Engineer: A target phenylalanine, met by both helices of our 66-residue minibinder, marks this site on the heme NO-binding domain-containing protein from Lewinella sp. W8.

The target is: MFSFVVRTAQNMKGIVFTEFLDMVEREFGEITVEEVIDGAEVPSGGAYTAVGSYPASEMVQLVSTLSKHQQIPVSTLLEKFGHSLFLGLHRNYPHFFESGDLFEFLASIHTYIHVEVKKLYRDAELPSLVVLDHQPNRLVLLYESPRKMADLARGLLQASIDHYPEQEVQLEEEWLDDTGGKVQFTLIR

The starting binder is: SDDGDGGEEARRAMFEAMKEELKDLLLLVEEFAKAEGISVDDPEVKEMKQALVDLLIAKYLSYAFQ

This is the structural model for those sequences.
């Protein structure tokens, strides 16, 4: 009785459901989609529309049913699903970085990621990409993360530099600890 | 310039869309924890939420250079 209280009316957009079922079809086949819908016994009967809104509990039942059916951990399925969702967005925004100054873009990354993601998940461990110096010919970024992903950050910085070869930006790095959890990147042009 | 404004608008729109999807995925993780009687402070729950955040960051940055 108490489980139907208004506080449990957490809804998700219908497109989340249609994307999930599309992923299931792509990864496991059309028969698996039918078996998951039938096995989950969701009130909607699996009749989702992208513009609709449906209880998050139905997604829990769909994912749990797929997990049991395929013997795949829920955590693995949620990661695959996140990947599928974010990949779909790329197709909708193919030109979102066509212009702008490279140093202005790189300097803005911290604001977009830290401020906005923390609003959704306060405890998120986010890489810090703090601007230490920002001049027309010099950008200094302090990369800091307990996740130690400095090599990925370097690769992304170098790729951005290569996209603007006429600016002749050079990338220097200084590892401030032995693990790559704290690295200073200097971009000079 | 109009090009700079257009690029910034598109970048912001993309990030906002990714935030909305992340919000739904984080809700889903919490609903799973609830269904299994697991605290939202449980290390496994936090690890799953963090993995989704990391995925968003990696995808956003990778799209910037494609």
């Amino acid at each position: 009785m108490f489980s139907f209280v208004v506080r449990t009316a957490q809804n998700m957009k219908g497109i989340v459901f249609t994307e999930f079922l599309d992923m299931v079809e792509r990864e496991f086949g059309e028969i698996t989609v039918e078996e998951v819908i039938d096995g989950a016994e969701v009130p909607s009967g699996g009749a989702y529309t992208a513009v609709g809104s449906y209880p998050a509990s139905e997604m829990v039942q769909l994912v749990s049913t797929l997990s049991k059916h395929q013997q795949i951990p829920v955590s693995t399925l949620l990661e695959k699903f996140g990947h599928s969702l974010f990949l779909g967005l790329h197709r909708n925004y193919p030109h979102f970085f066509e212009s702008g100054d490279l140093f202005e873009f790189l300097a803005s990354i911290h604001t977009y990621i830290h401020v906005e993601v923390k609003k959704l998940y306060r405890d998120a461990e986010l890489p810090s990409l703090v601007v230490l110096d920002h001049q027309p010919n010099r950008l200094v970024l302090l990369y800091e993360s307990p996740r130690k992903m400095a090599d990925l950050a370097r690769g992304l910085l170098q790729a951005s530099i290569d996209h603007y070869p006429e600016q002749e930006v050079q990338l220097e790095e200084e590892w401030l600890d032995d693990t790559g959890g704290k690295v200073q990147f200097t971009l000079i042009r | 310039s109009d090009d700079g404004d257009g690029g910034e608008e598109a970048r912001r729109a993309m990030f906002e869309a990714m935030k909305e999807e992340l919000k739904d995925l984080l809700l889903l993780v919490e609903e799973f924890a609830k269904a299994e009687g697991i605290s939202v402070d449980d290390p496994e729950v936090k690890e799953m939420k963090q993995a989704l955040v990391d995925l968003l960051i990696a995808k956003y940055l990778s799209y910037a250079f494609q």

Analyst: That residue is Phe86. All structures and binding effects here are computed, and would take experiments to confirm. Mutations are always in the binder, and the residues they touch are the target's.

Engineer: The first round is p.Gln50Asn/p.Leu56Met/p.Ala64Val. Gln50 hydrogen-bonds to target Glu125's backbone, Leu56 touches Phe86, and Ala64 meets Phe97 and Phe105. Does this help or harm predicted binding?

Analyst: It helps, and all three carry forward. Asn50 and Met56 keep those contacts, while Val64 meets Phe96 and Phe105. Valine may fill that aromatic patch better, though no mutation is isolated.

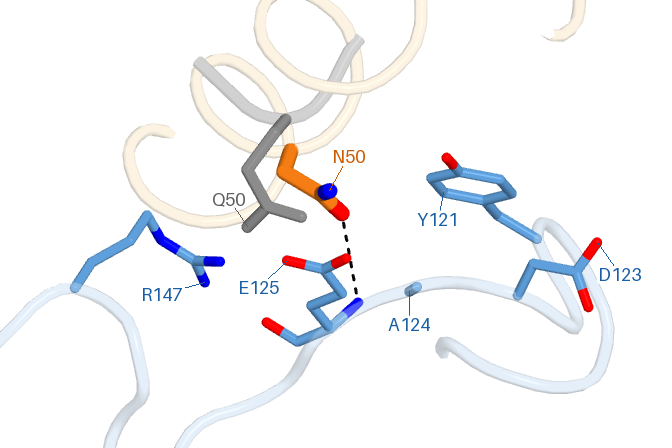
Binder p.Gln50Asn near Glu125 and Arg147, with the old side chain gray, the new orange and target residues blue. Dashes in these pictures mark polar contacts in a single prediction; only those that persist from model to model count as bonds in the text.

Engineer: In p.Glu8Asp/p.Leu27Arg/p.Leu52Ile, Glu8 has no steady partner, Leu27 touches target Gln10, and Leu52 grazes Leu78 and Phe86. True or false: predicted affinity rises.

Analyst: False; it falls steeply, with no reliable pose. Arginine may suit position 27 poorly, but there are no contacts to check.

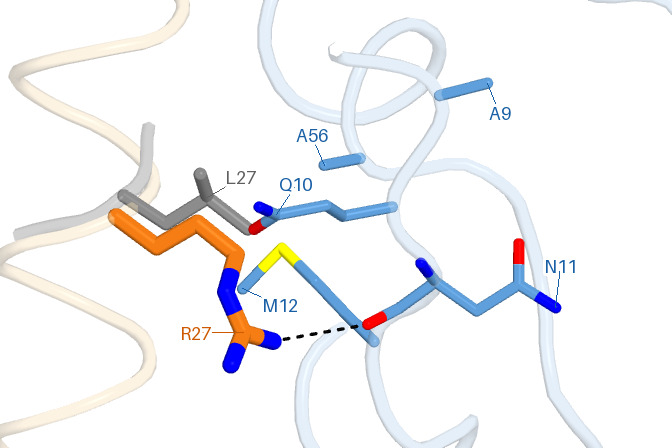
Binder p.Leu27Arg near target Gln10 and Met12.

Engineer: With p.Arg12Val/p.Asp24Ser/p.Glu31Lys, is modelled binding lost? Arg12 touches target Tyr112, Asp24 meets Met12 and Val16, and Glu31 brushes Gln10, Ala56 and Val60.

Analyst: Yes, it declines sharply. Lys31 reaches Val60, but Val12 only grazes Tyr112 and Ser24 loses Val16. The shorter side chains may loosen the first helix's fit.

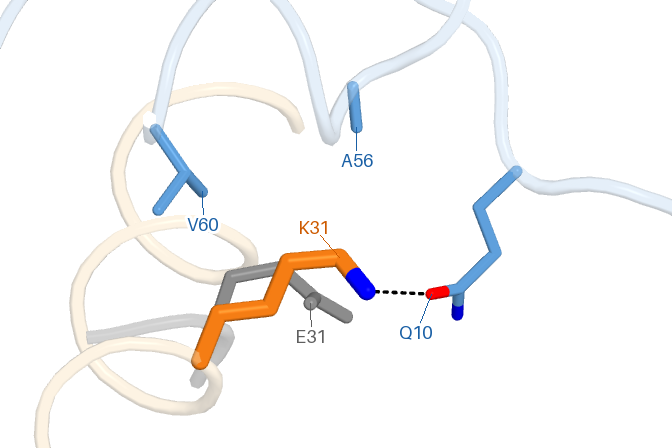
Binder p.Glu31Lys near target Gln10, Ala56 and Val60.

Engineer: What happens with p.Lys46Gly/p.Lys49Gly/p.Asn50Thr/p.Asp54Gln? Lys46 grazes target Tyr121, Lys49 rests against it, Asn50 bonds to Glu125, and Asp54 forms a salt bridge with Arg147.

Analyst: Predicted binding deteriorates greatly, and the pose is uncertain. Glycines could destabilize the second helix, and neutral glutamine cannot keep a salt bridge.

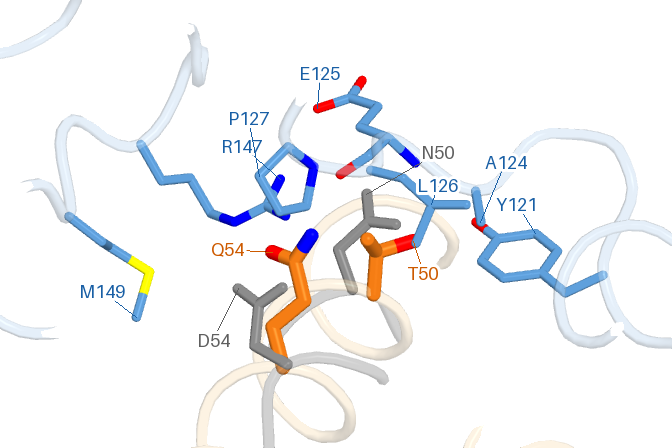
Binder p.Asn50Thr/p.Asp54Gln, laid onto the earlier design's pose, near target Glu125 and Arg147.

Engineer: Take p.Arg12Trp/p.Asn50Arg/p.Gln66Asn. Arg12 touches target Tyr112, while Asn50 and the terminal Gln66 hydrogen-bond to Glu125 and His95, respectively. Is it expected to enhance or reduce affinity?

Analyst: To reduce it greatly. Trp12 keeps Tyr112, but both hydrogen bonds go, and Arg50 sits near target Arg147, probably repelling it.

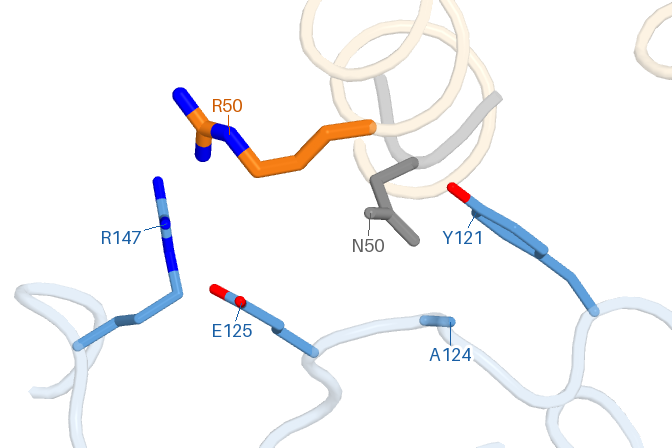
Binder p.Asn50Arg near target Glu125 and Arg147.

Engineer: Does p.Arg11Pro/p.Leu28Phe/p.Lys49Met/p.Leu55Ala help or harm? Arg11 touches target Phe96 and Phe105; Leu28 meets Met59, Val60 and Leu78; Lys49 meets Tyr121; and Leu55 covers Gly82, His83 and Phe86.

Analyst: It harms predicted binding badly. Phe28 adds Val63 and Val74, but binder Phe32 loses Val63 and Leu78, and Ala55 keeps only Phe86. Pro11 loses Phe105 and may distort its helix.

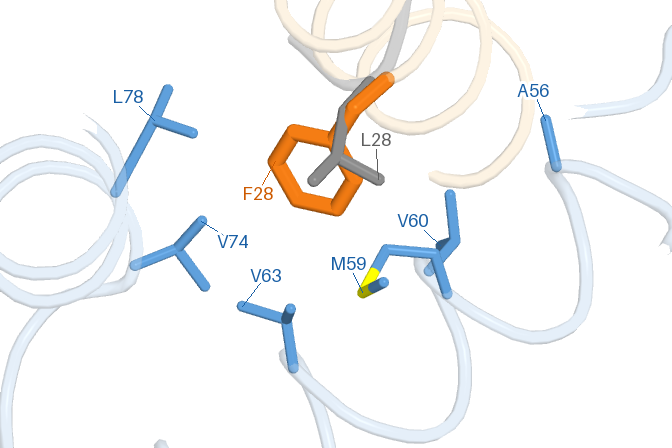
Binder p.Leu28Phe near target Val60, Val63 and Leu78.

Engineer: In p.Ala17Leu/p.Asn50Thr/p.Asp54Lys, Ala17 touches target Leu89 and Tyr93, Asn50 bonds to Glu125, and Asp54 pairs with Arg147. True or false: computed affinity goes up.

Analyst: False; it goes far down. Leu17 adds Phe96, but the hydrogen bond and salt bridge vanish. Those links to the target's loops may outweigh extra packing.

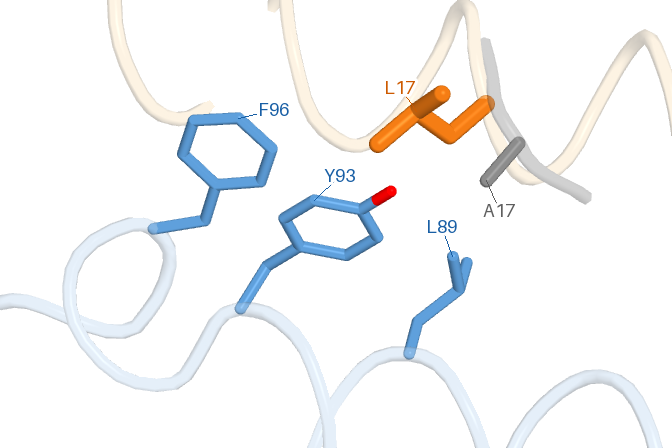
Binder p.Ala17Leu near target Leu89, Tyr93 and Phe96.

Engineer: Is modelled binding lost with p.Leu22Ile/p.Glu31Arg/p.Tyr60Leu? Leu22 touches target Phe86 and Leu120, Glu31 brushes Gln10, Ala56 and Val60, and Tyr60 meets Ile113.

Analyst: Yes, it declines heavily, leaving no trustworthy pose. Positive charge at 31, as with lysine earlier, might be unwelcome near target Arg7, but the other mutations could be responsible.

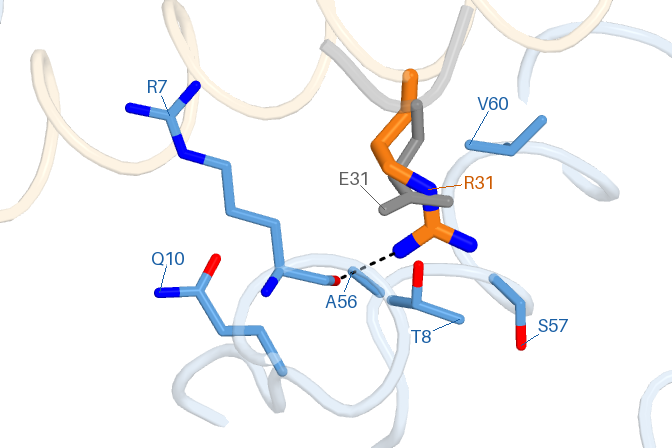
Binder p.Glu31Arg near target Arg7, Thr8 and Val60.

Engineer: What happens with p.Lys19Leu/p.Glu21Leu/p.Glu31Leu? Lys19 forms a salt bridge with target Glu116, Glu21 lies against Leu85, Phe86 and Leu89, and Glu31 has those same glancing contacts.

Analyst: Predicted binding improves, making this the best design so far. Leu19 meets Glu116 and Val117, Leu21 meets Leu85 and Leu89, and Leu31 meets Thr8 and Val60. These largely nonpolar surfaces plausibly prefer leucine to charge. Binder Glu16 also no longer sits near the like-charged Glu116.

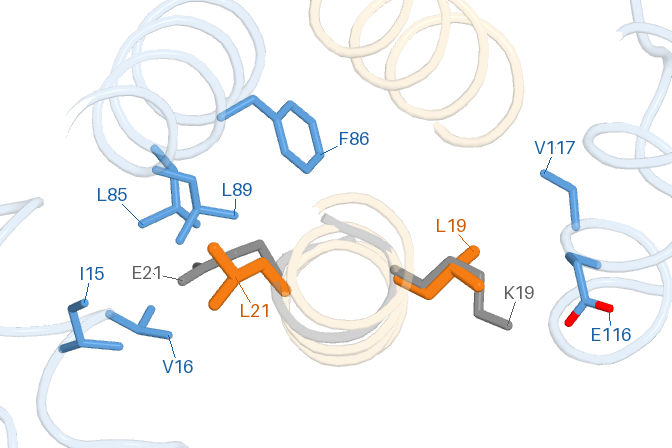
Binder p.Glu21Leu/p.Lys19Leu near target Leu85, Leu89, Glu116 and Val117.

Engineer: From there, does p.Leu21Met/p.Leu22Phe/p.Leu25Phe/p.Leu26Glu help or harm? Together these leucines cover target Phe81, Leu85, Phe86, Leu89, Leu120 and Tyr121.

Analyst: It harms predicted binding severely, and no dependable pose emerges. The rings may crowd the interface, while glutamate brings charge to a greasy surface.

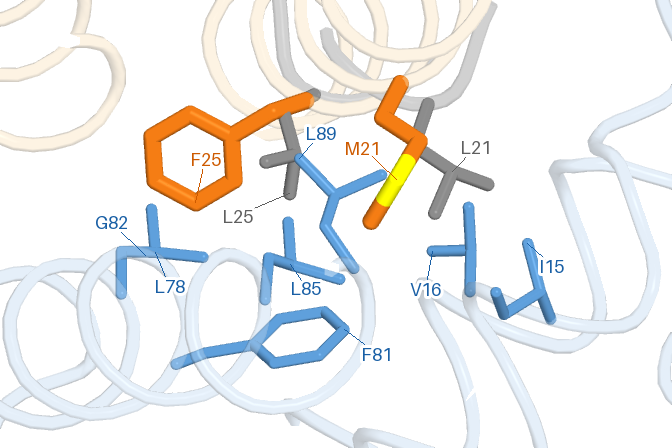
Binder p.Leu25Phe/p.Leu21Met near target Phe81, Leu85 and Leu89.

Engineer: In p.Phe15Met/p.Phe32Leu/p.Lys34Glu/p.Ala35Arg, Phe15 touches target Tyr112, Ile113 and Glu116, and Phe32 meets Val60, Val63, Ser64 and Val74. Lys34 has no steady partner, and Ala35 grazes Phe4. True or false: predicted affinity rises.

Analyst: True, and all four carry forward. Met15 gives up Ile113, Leu32 trades Ser64 for Leu78, and Arg35 hydrogen-bonds to Ser64. Binder Glu34 and Glu30 both form salt bridges with target Arg7. That charge pairing probably contributes, though its share is unknown.

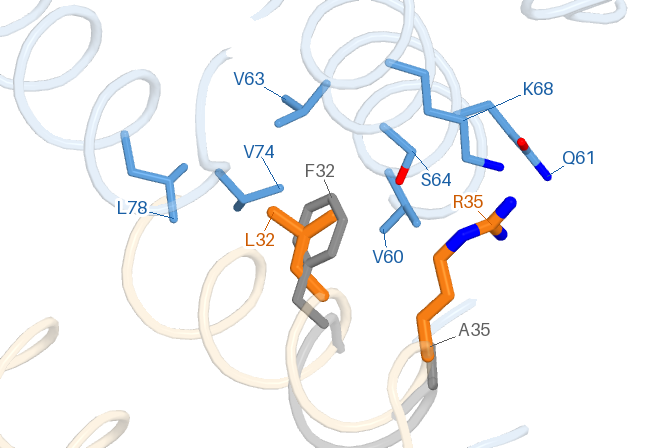
Binder p.Phe32Leu/p.Ala35Arg near target Val60, Ser64 and Leu78.

Engineer: Is modelled binding lost with p.Ala17Pro/p.Leu55Met/p.Phe65Leu? Ala17 touches target Leu89 and Tyr93, Leu55 meets Gly82 and His83, and Phe65 meets Phe105, Ser160 and His163.

Analyst: Yes, it drops sharply. Met55 adds Glu79 and Phe86, but Pro17 loses Leu89, and Leu65 loses His163, including a backbone hydrogen bond. Proline probably also disrupts the first helix.

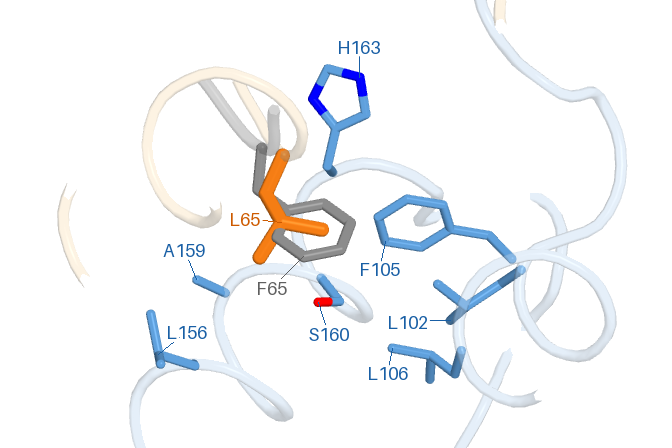
Binder p.Phe65Leu near target Phe105, Ser160 and His163.

Engineer: What happens with p.Arg12Met/p.Leu28Met/p.Leu32Val/p.Lys49Tyr? Arg12 now grazes target Tyr112, both leucines sit in the patch around Val60 and Leu78, and Lys49 touches Tyr121.

Analyst: Predicted binding deteriorates greatly. That patch may prefer leucine's shape, but the binder cannot be placed reliably, so the cause stays open.

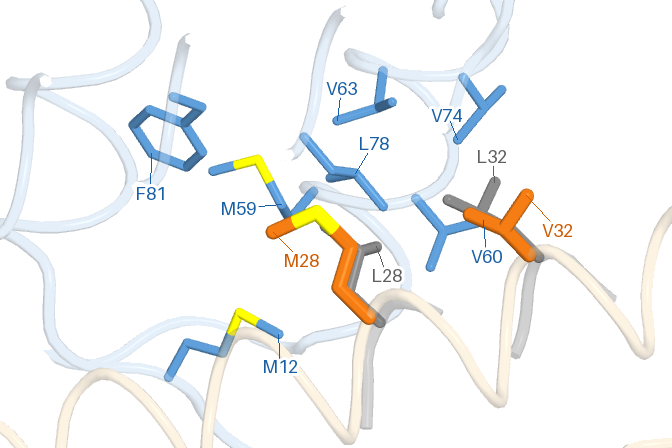
Binder p.Leu28Met/p.Leu32Val near target Val60, Val74 and Leu78.

Engineer: Take p.Arg11Trp/p.Met14Val/p.Leu32Val/p.Arg35Leu. Arg11 touches target Phe96 and Phe105 and pairs with Glu98. Met14 meets Leu89, His90 and Tyr93, Leu32 occupies that same patch, and Arg35 bonds to Ser64. Enhancing or reducing?

Analyst: Expected to reduce affinity, though less drastically than the previous round. Trp11 gains Ile109 and Tyr112 but loses the salt bridge, and Leu35 loses the hydrogen bond. Val14 misses Leu89, and Val32 misses Val63 and Leu78, suggesting valine is too short.

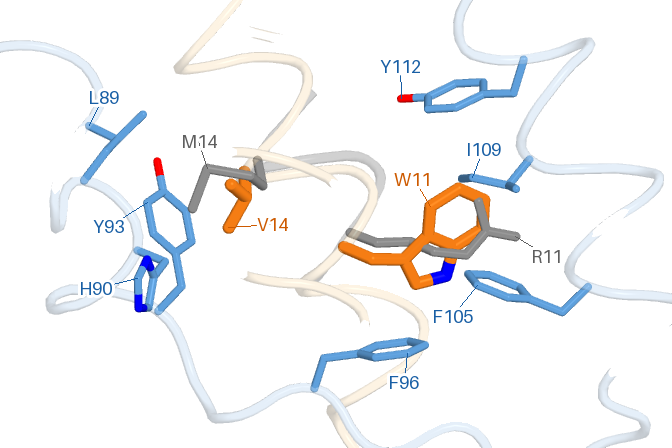
Binder p.Arg11Trp/p.Met14Val near target His90, Phe96 and Phe105.

Engineer: Does p.Met14Phe/p.Met15Phe/p.Leu55Tyr help or harm? Met14 touches target Leu89, His90 and Tyr93, Met15 meets Tyr112 and Glu116, and Leu55 covers Gly82 and His83.

Analyst: It harms predicted binding badly. Both phenylalanines keep those partners, and Phe15 regains Ile113. Tyr55 trades Gly82 for Phe86, and binder Lys59 loses its hydrogen bond to His83, perhaps through crowding.

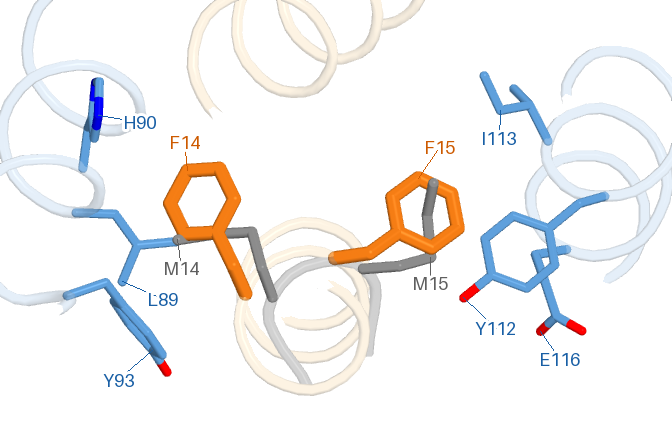
Binder p.Met14Phe/p.Met15Phe near target Tyr93, Tyr112 and Ile113.

Engineer: Which design is best overall?

Analyst: The one combining rounds one, nine and eleven, predicted to bind far better than the start, with a confidently modelled interface: SDDGDGGEEARRAMMEAMLELLKDLLLLVELLAEREGISVDDPEVKEMKNALVDLMIAKYLSYVFQ

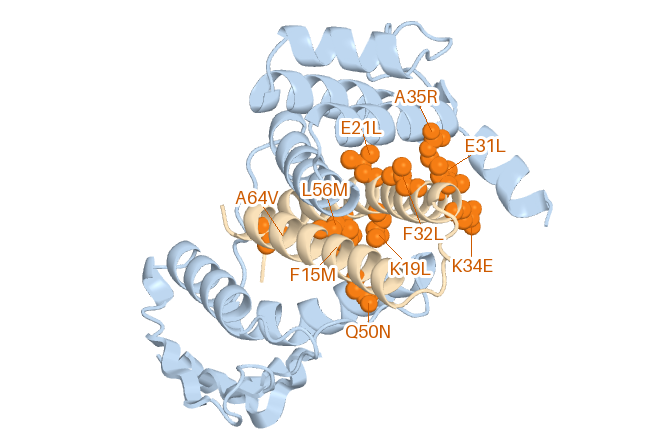
The whole final complex, with the target pale blue, the binder pale orange and side chains differing from the start as orange spheres.

Engineer: What does this target want from a binder?

Analyst: Mutations come in groups, so individual preferences are inferred. The predictions favor leucines at binder positions 19, 21, 22, 25, 26, 28, 31 and 32, forming a nonpolar face against target residues including Val60, Leu78, Phe86 and Leu120. Binder Met14, Val64 and Phe65 cover the aromatic region, and Leu55 lies against target Gly82 and His83.

Around that core, they favor matched polar partners: binder Asn50 with target Glu125's backbone, Asp54 with Arg147, Glu30 and Glu34 with Arg7, and Arg35 with Ser64.

They disfavor proline or glycine within the helices, positive charge at 31, 50 or 54, valine at 32, and aromatic rings at 22, 25, 28 or 55.